# Changing a minibinder against signal peptidase I, side chain by side chain

The binder covers a patch made mostly of β-strands on signal peptidase I from an unclassified Nitrospirota bacterium. The patch offers exposed backbone near the N-terminus, a group of hydrophobic side chains and several arginines.

Target: MMKFFTLPFTGYSMYPCLKPGDRLIVRKVPPACLEVGDMIAVRNTYGRLMVHRLIKRIGLKCGMTKGDALLAPDPERVDLSKAAGKVELIVRRRRLISVASGPRSRFKRLYAALSRMGLTPGALEFKAKNVLKRILPFQKRVEPNQE

Starting binder, 94 residues: MSLVEQAPEIFRTIIRLIEAGVSPGVAENAISKLIFFLLRVAKNAKNREEYEKHEAFIVRLVDIVSDLKEGKITLEEVIEKLKEALEDWVEANG

Structure prediction before any mutation:
Amino acid sequence: MMKFFTLPFTGYSMYPCLKPGDRLIVRKVPPACLEVGDMIAVRNTYGRLMVHRLIKRIGLKCGMTKGDALLAPDPERVDLSKAAGKVELIVRRRRLISVASGPRSRFKRLYAALSRMGLTPGALEFKAKNVLKRILPFQKRVEPNQE
Amino acid sequence: MSLVEQAPEIFRTIIRLIEAGVSPGVAENAISKLIFFLLRVAKNAKNREEYEKHEAFIVRLVDIVSDLKEGKITLEEVIEKLKEALEDWVEANG
Repeated sequence: MMKFFTLPFTGYSMYPCLKPGDRLIVRKVPPACLEVGDMIAVRNTYGRLMVHRLIKRIGLKCGMTKGDALLAPDPERVDLSKAAGKVELIVRRRRLISVASGPRSRFKRLYAALSRMGLTPGALEFKAKNVLKRILPFQKRVEPNQE
Repeated sequence: MSLVEQAPEIFRTIIRLIEAGVSPGVAENAISKLIFFLLRVAKNAKNREEYEKHEAFIVRLVDIVSDLKEGKITLEEVIEKLKEALEDWVEANG
């Protein structure tokens, strides 16, 4: 029997795939159906549901997760038998974004690899801002022509 | 029978289920199934205008589920909103 539930999403850890204010519809699936690249809902150590990307399976029951815009994977491994489900639908500004049928569904393993390596748009934006902050005191940084 | 023509019966079935006195969790799950059914309808839209019409119904249902889950509305209010959505669906789709 398929079961669904809704979650509000907050924060920027999955930017730009998930944005603050998104409402997520999550489908509960057997652990074997969770694939690398899925955005999965798992409970953290405080008992709250969080949504991060499954970036690696470790055997049949464990996985490694990461926020796409974060620099490092989550430090705790996830028991996939206790995952609440995977994100199937996003509602954003009165529009629907279907996770299952978008172009990314065919490339989710590649996107998971990019996320694991810190190469998503959110992670790259964070890294670029850090580089600019480190060199700003030595240059008149407000120059936009730095290519 | 087309997916558009099937939708009213699904609405009625869910309304009756909730009227029979189910938990909010059961109601949420039932409405979510309707949401995914209507997503199938929207994907079969013949043009963008028709897609956006069905999309608006889906977002409206997500609002209902979200409000129920957050405790902002009661199951009686859910029933009322579903009945209004059903009436609007029938009018909009013949």

All structures and outcomes here are computed rather than measured, with each change judged from a prediction of the complex.

At the start, the binder's helix 2 lies against target F4, F5 and T6 and reaches I25 and L89. Helix 3 covers target V91 and L96, touches T6, and forms salt bridges with R23, R94 and R95. Each mutant is built on the baseline, meaning the best design so far, and compared with it.

## N29Y/K33M

N29Y/K33M ranks far worse. In helix 2 of the baseline, N29 hydrogen-bonds to the backbone of target F4, and K33 rests against the same residue. The mutant cannot be placed reliably, so losing that polar contact is only a possible cause.

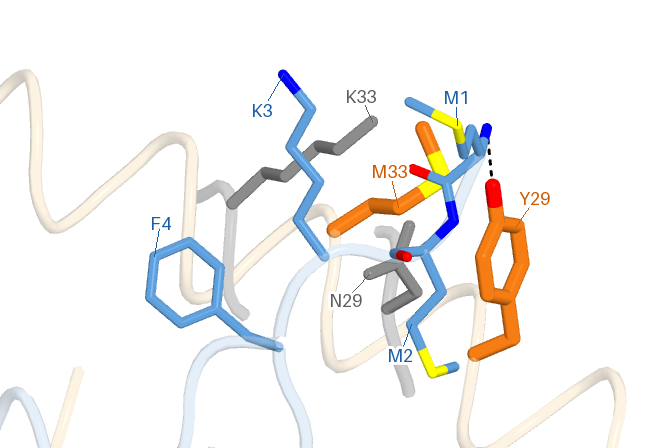
N29Y/K33M beside target M1, M2, K3 and F4, with old side chains gray, new ones orange and target residues blue. Dashes in these pictures mark polar contacts in a single prediction; the description keeps to bonds found in a majority of the models.

## E55W/V62M

E55W/V62M is predicted to be very damaging. On helix 3, E55 pairs with target R95 and bonds to the L96 backbone, while binder V62 meets target V91. No dependable arrangement emerges for the mutant. Tryptophan cannot supply the salt bridge, and either larger residue might crowd the interface.

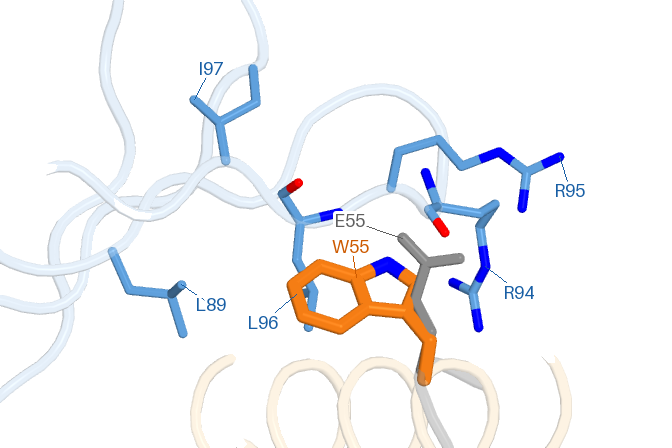
E55W overlaid on the earlier pose, near target R94, R95 and L96.

## E52Y/I58F

With E52Y/I58F, the modelled interaction gets much weaker. Both sit on helix 3, where E52 only grazes target R95 and I58 lies against target L96. A ring may not fit where isoleucine does, but the new contacts are too uncertain to tell.

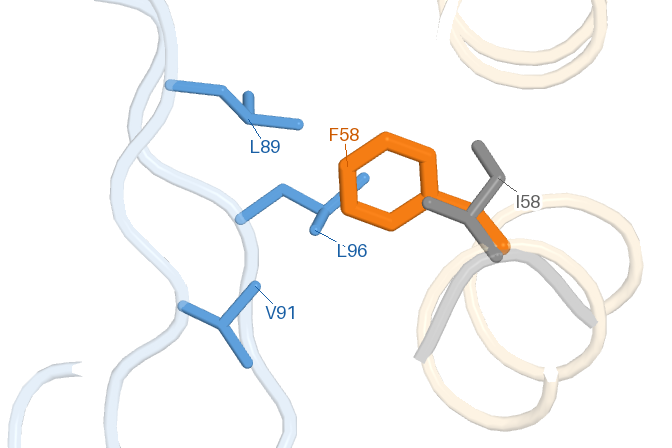
I58F overlaid on the earlier pose, with target L89, V91 and L96.

## E28A/F36Y

E28A/F36Y underperforms badly in silico and has no well-defined placement. Alanine removes the helix 2 side chain that reaches target F5 and the T6 backbone. Tyrosine adds a hydroxyl to a ring lying among target F4, I25, E88 and L89, where it could be costly to bury.

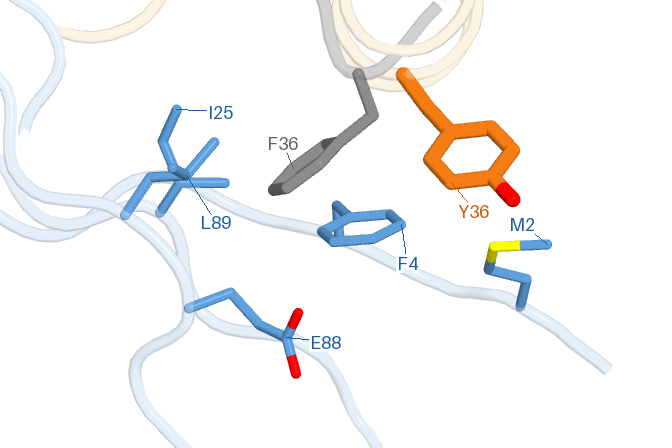
F36Y among target M2, F4, I25, E88 and L89.

## N29M/K69L

The N29M/K69L mutant ranks worse. Binder N29 and K69 hydrogen-bond to the backbone of target F4 and T6, respectively, which neither hydrophobic replacement can do. That may explain the drop, although the mutant's geometry is unresolved.

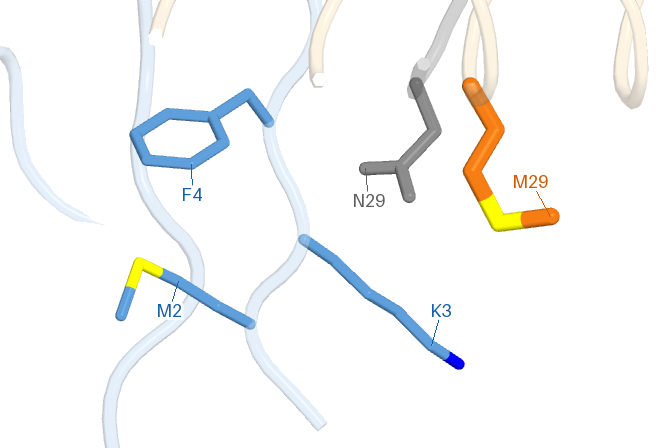
N29M next to target M2, K3 and F4.

## Y51W/V65W

Y51W/V65W weakens the modelled interaction sharply. Along helix 3, Y51 only brushes target L96, and V65 sits against target T6. The tryptophans may be too bulky, but there is no trustworthy pose in which to check.

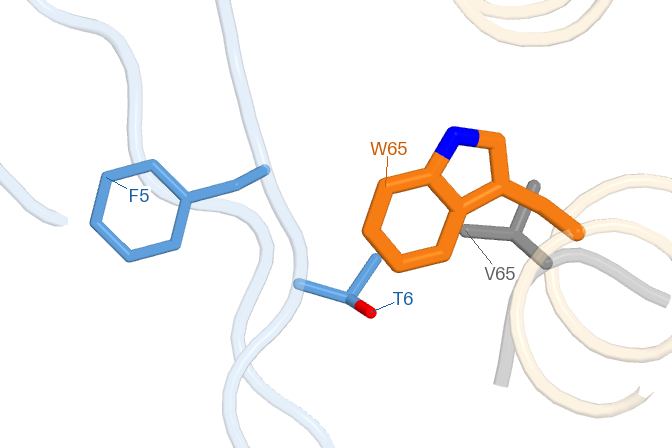
V65W beside target F5 and T6.

## E52Q/V65E

E52Q/V65E is predicted to be tolerated, ranking about level with the baseline. Binder position 52 stays on the fringe of target R95, while E65 adds hydrogen bonds to target T6, including its backbone. Binder L39 and V62 gain packing, but E28 and N29 lose their bonds to the target strand. The gains and losses may cancel, and the changes are not kept.

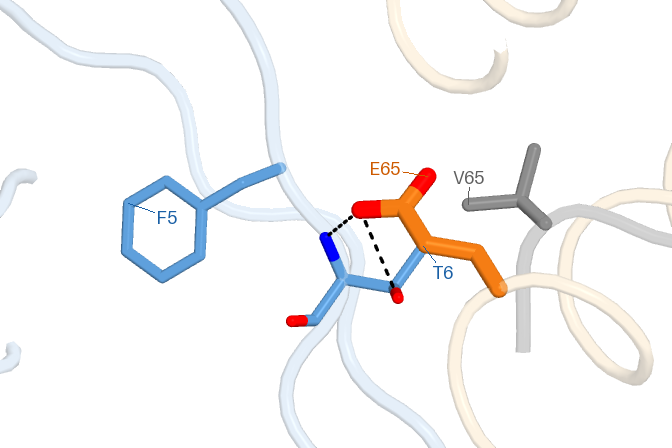
V65E with target F5 and T6.

## E55S/V59F

E55S/V59F falls far below the baseline in rank, with no reliable placement. Serine gives up the salt bridge to target R95, and phenylalanine replaces a compact valine nestled against target V91, R94 and L96. Lost charge, added bulk or both could be responsible.

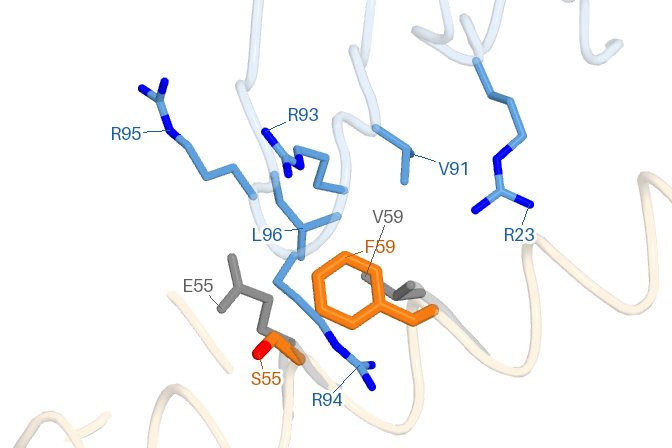
E55S/V59F near target R23, V91, R94, R95 and L96.

## S32D/E70L

S32D/E70L outperforms the baseline in silico by a wide margin. On helix 2, S32 simply rests on target F4, whereas D32 contacts target F5 and T6 and hydrogen-bonds to T6, backbone included. On helix 3, E70 has no consistent partner, but L70 packs against target P8.

The binder also shifts: its F36 reaches target M2, its L39 meets target I25 and L89, and its E28 and N29 release the strand. A carboxylate suits backbone NH and threonine hydroxyl groups, and leucine suits a proline ring, so either change could contribute. Both are carried forward as the new baseline.

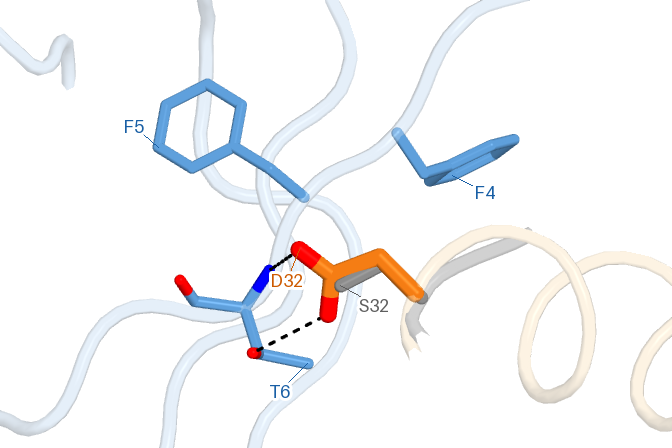
S32D with target F4, F5 and T6, the old binder overlaid on the new pose.

## V26I/E55K

V26I/E55K is predicted to be damaging. Position 26 on helix 2 makes no lasting contact in either form. Binder K55 still touches target L96 but loses the backbone bond and the R95 salt bridge, and binder D63 parts from target R94. Reversing a charge beside these arginines is the likelier cause.

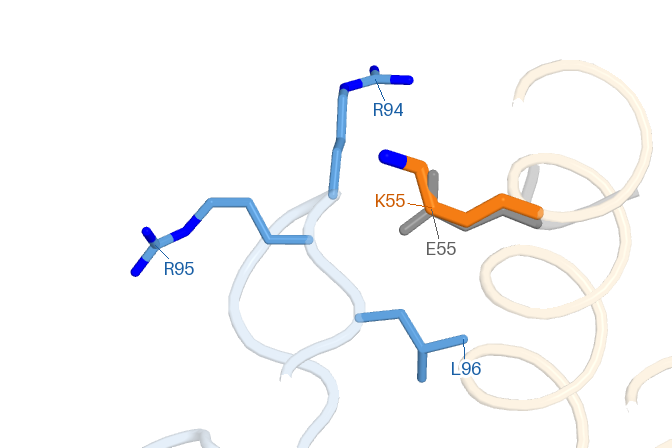
E55K facing target R94, R95 and L96.

## L39R/K69R

The modelled interaction becomes far weaker with L39R/K69R, and the pose is uncertain. Arginine at binder position 39 would push a charge against target I25 and L89. At 69 it keeps the charge, but may not reproduce lysine's fit against target T6 and P8.

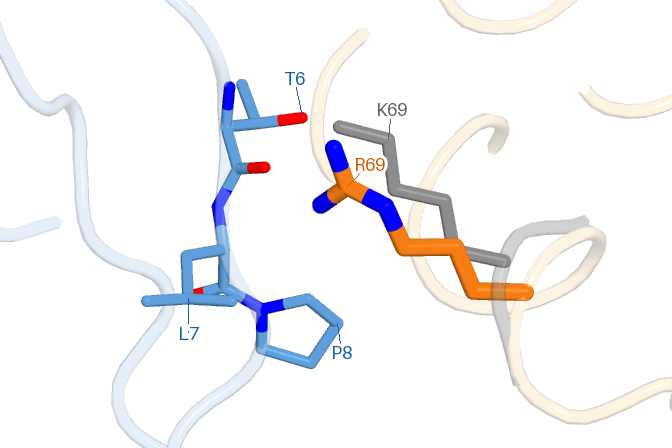
K69R overlaid on the earlier pose, beside target T6, L7 and P8.

## D32V/L70F

D32V/L70F ranks much worse. Binder V32 falls back on target F4 and makes no hydrogen bonds to T6, while binder F70 still covers target P8. The binder's E28 takes over bonding to T6, apparently without making up the loss. This hints that the aspartate matters, though the paired change prevents a clean assignment.

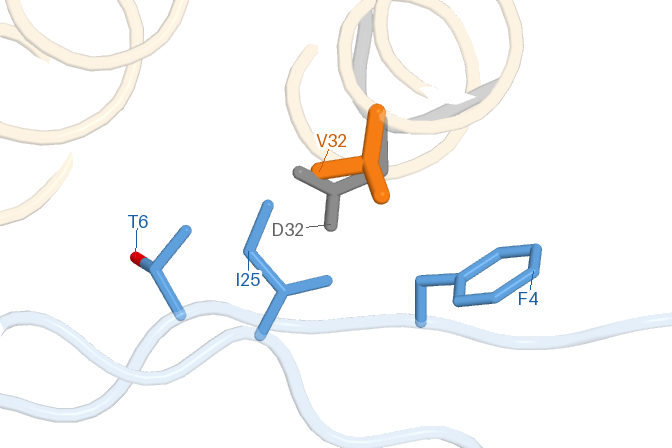
D32V with target F4, T6 and I25, the old binder overlaid on the new pose.

## F36S/R40V

F36S/R40V is predicted to be advantageous. On helix 2, F36 leans on target M2 and F4, whereas S36 hydrogen-bonds to the F4 backbone. Binder position 40 has no steady partner before or after. On helix 3, V59 gains contact with target R95, and V62 with target I25. A small polar residue may let the binder settle more closely, but the changes are not tested separately. Both join the baseline.

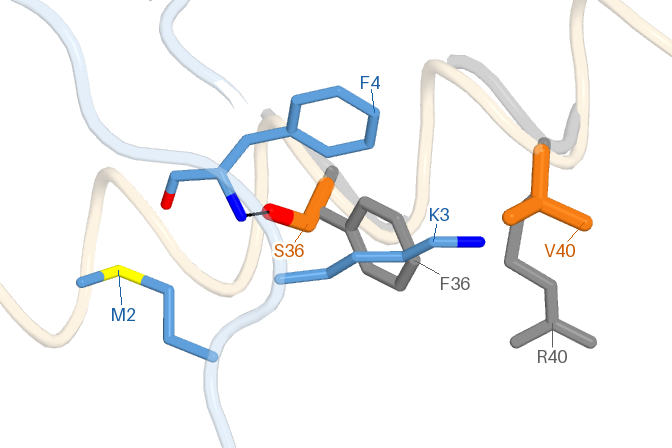
F36S/R40V with target M2, K3 and F4.

## K33Y/D67E

K33Y/D67E leaves the ranking essentially unchanged. Unlike the lysine, binder Y33 reaches target M1, while position 67 loses its faint contact with target R23. Binder V62 also slips off target I25. Touching the chain's tip seems to bring no net benefit, and the baseline stays.

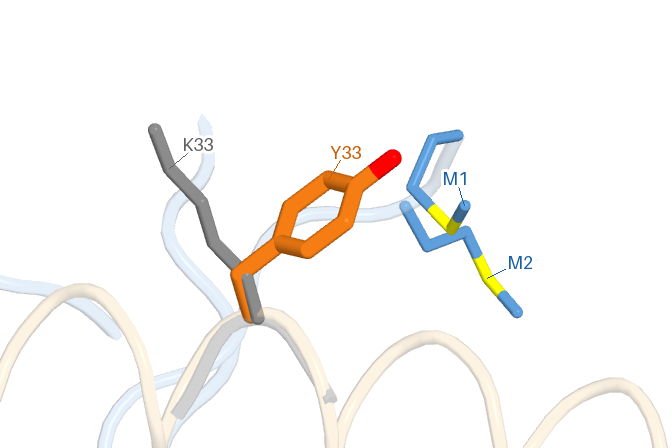
K33Y beside target M1 and M2.

## I58Y/K72N

In silico, I58Y/K72N underperforms heavily and yields no credible pose. Binder K72, in a loop, lies near target R23, so removing its charge might seem helpful. The stronger suspect is the large, polar-tipped tyrosine against target L96, which would fit the earlier result involving I58F.

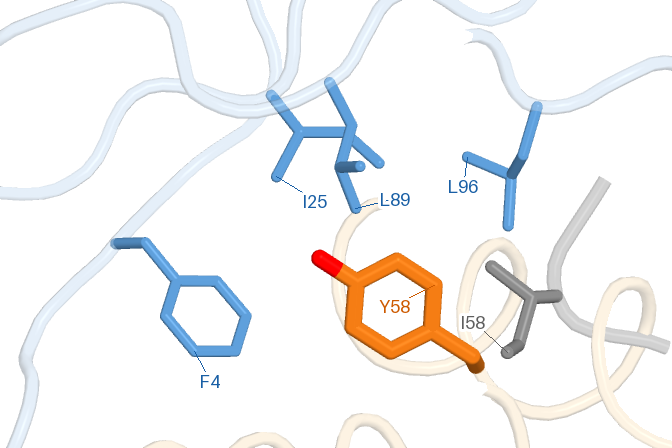
I58Y among target F4, I25, L89 and L96.

## L39W/D67Y

L39W/D67Y is predicted to do severe damage. Binder L39 now fits against target F4, I25 and L89, while D67 hardly reaches target R23. The new contacts cannot be assigned, but tryptophan may overfill the space that leucine occupies.

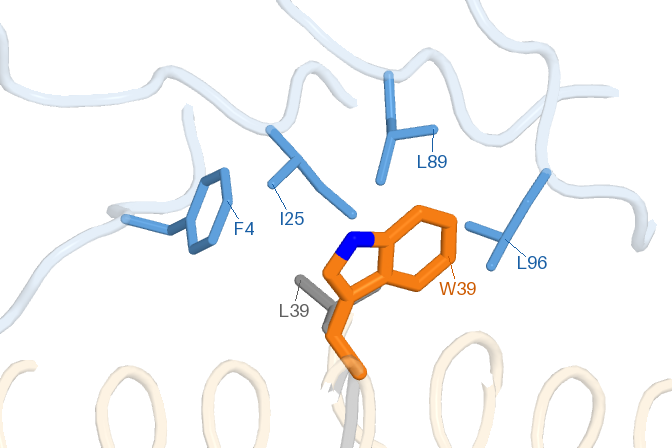
L39W overlaid on the earlier pose, with target F4, I25, L89 and L96.

## N29I/K33V

N29I/K33V makes the modelled interaction weaker. Neither helix 2 position holds a steady contact in the current baseline. In the mutant, V33 packs against target M2 and I29 skims it, but binder V59 and V62 lose target R95 and I25, respectively. Contact at the edge may come at the expense of more central packing.

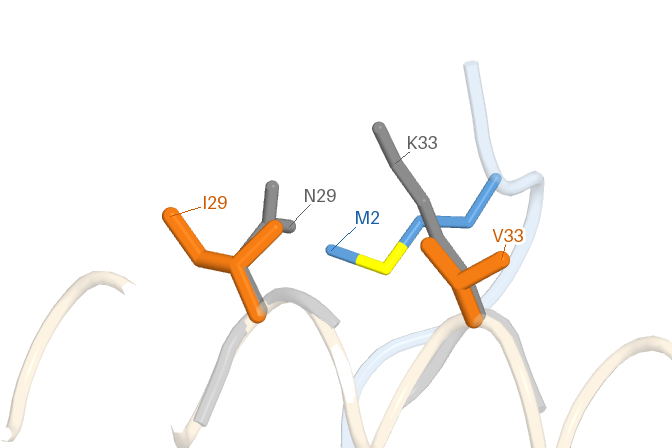
N29I/K33V near target M2.

## V65I/K72S

V65I/K72S ranks worse than the baseline. Binder I65 touches target T6 as valine does, and S72 removes the like charge near target R23. However, binder V59, V62 and K69 lose their packing on target R95, I25 and P8, respectively, which suggests that helix 3 sits less snugly.

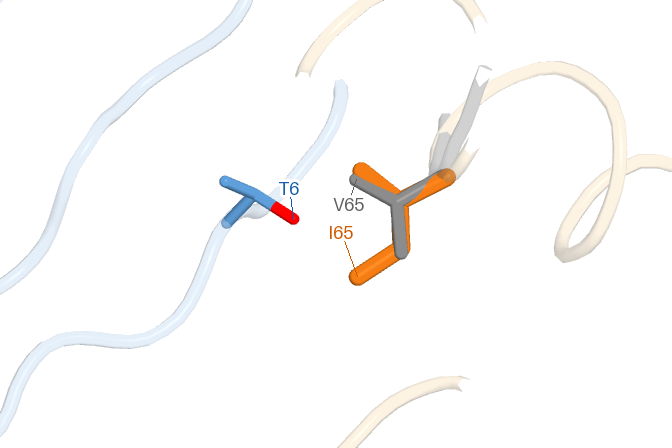
V65I against target T6.

## The design with S32D/F36S/R40V/E70L

The best design overall carries S32D/F36S/R40V/E70L. It ranks far better than the start, and its interface is predicted with confidence.

Final binder: MSLVEQAPEIFRTIIRLIEAGVSPGVAENAIDKLISFLLVVAKNAKNREEYEKHEAFIVRLVDIVSDLKLGKITLEEVIEKLKEALEDWVEANG

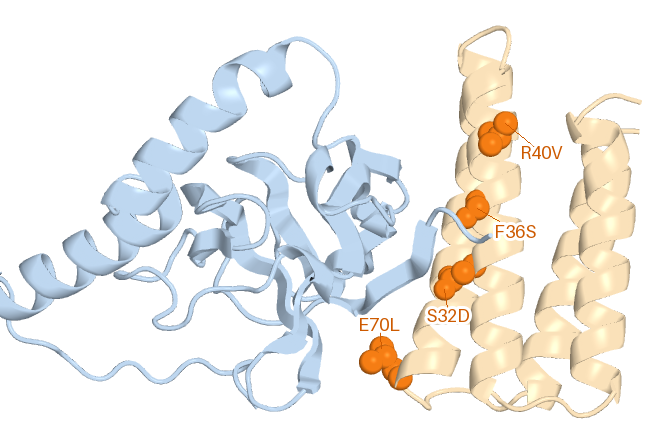
The final complex, with the target pale blue, the binder pale orange and the side chains of S32D/F36S/R40V/E70L as orange spheres.

## What this target wants from a binder

Along the target's N-terminal strand, the predictions favor polar side chains that hydrogen-bond to backbone: binder D32 and K69 at target T6, and binder S36 at target F4. Nearby, binder V65 rests on target T6 and binder L70 covers target P8.

Over the hydrophobic patch, they favor modest aliphatic residues. Binder L39 meets target F4, I25 and L89, binder I58 meets target L96, and binder V59 and V62 share target V91. At the arginine-rich edge, they favor an acid at binder position 55, paired with target R95.

The predictions argue against aromatic bulk at binder positions 39, 58, 59 and 65, a positive charge at 39 or 55, and loss of hydrogen bonding at 32 or 69. Mutants that add contact with target M1 or M2 from position 33, or remove the charge of binder K72, bring no gain. Since every mutant pairs two changes, these preferences for individual positions remain inferences.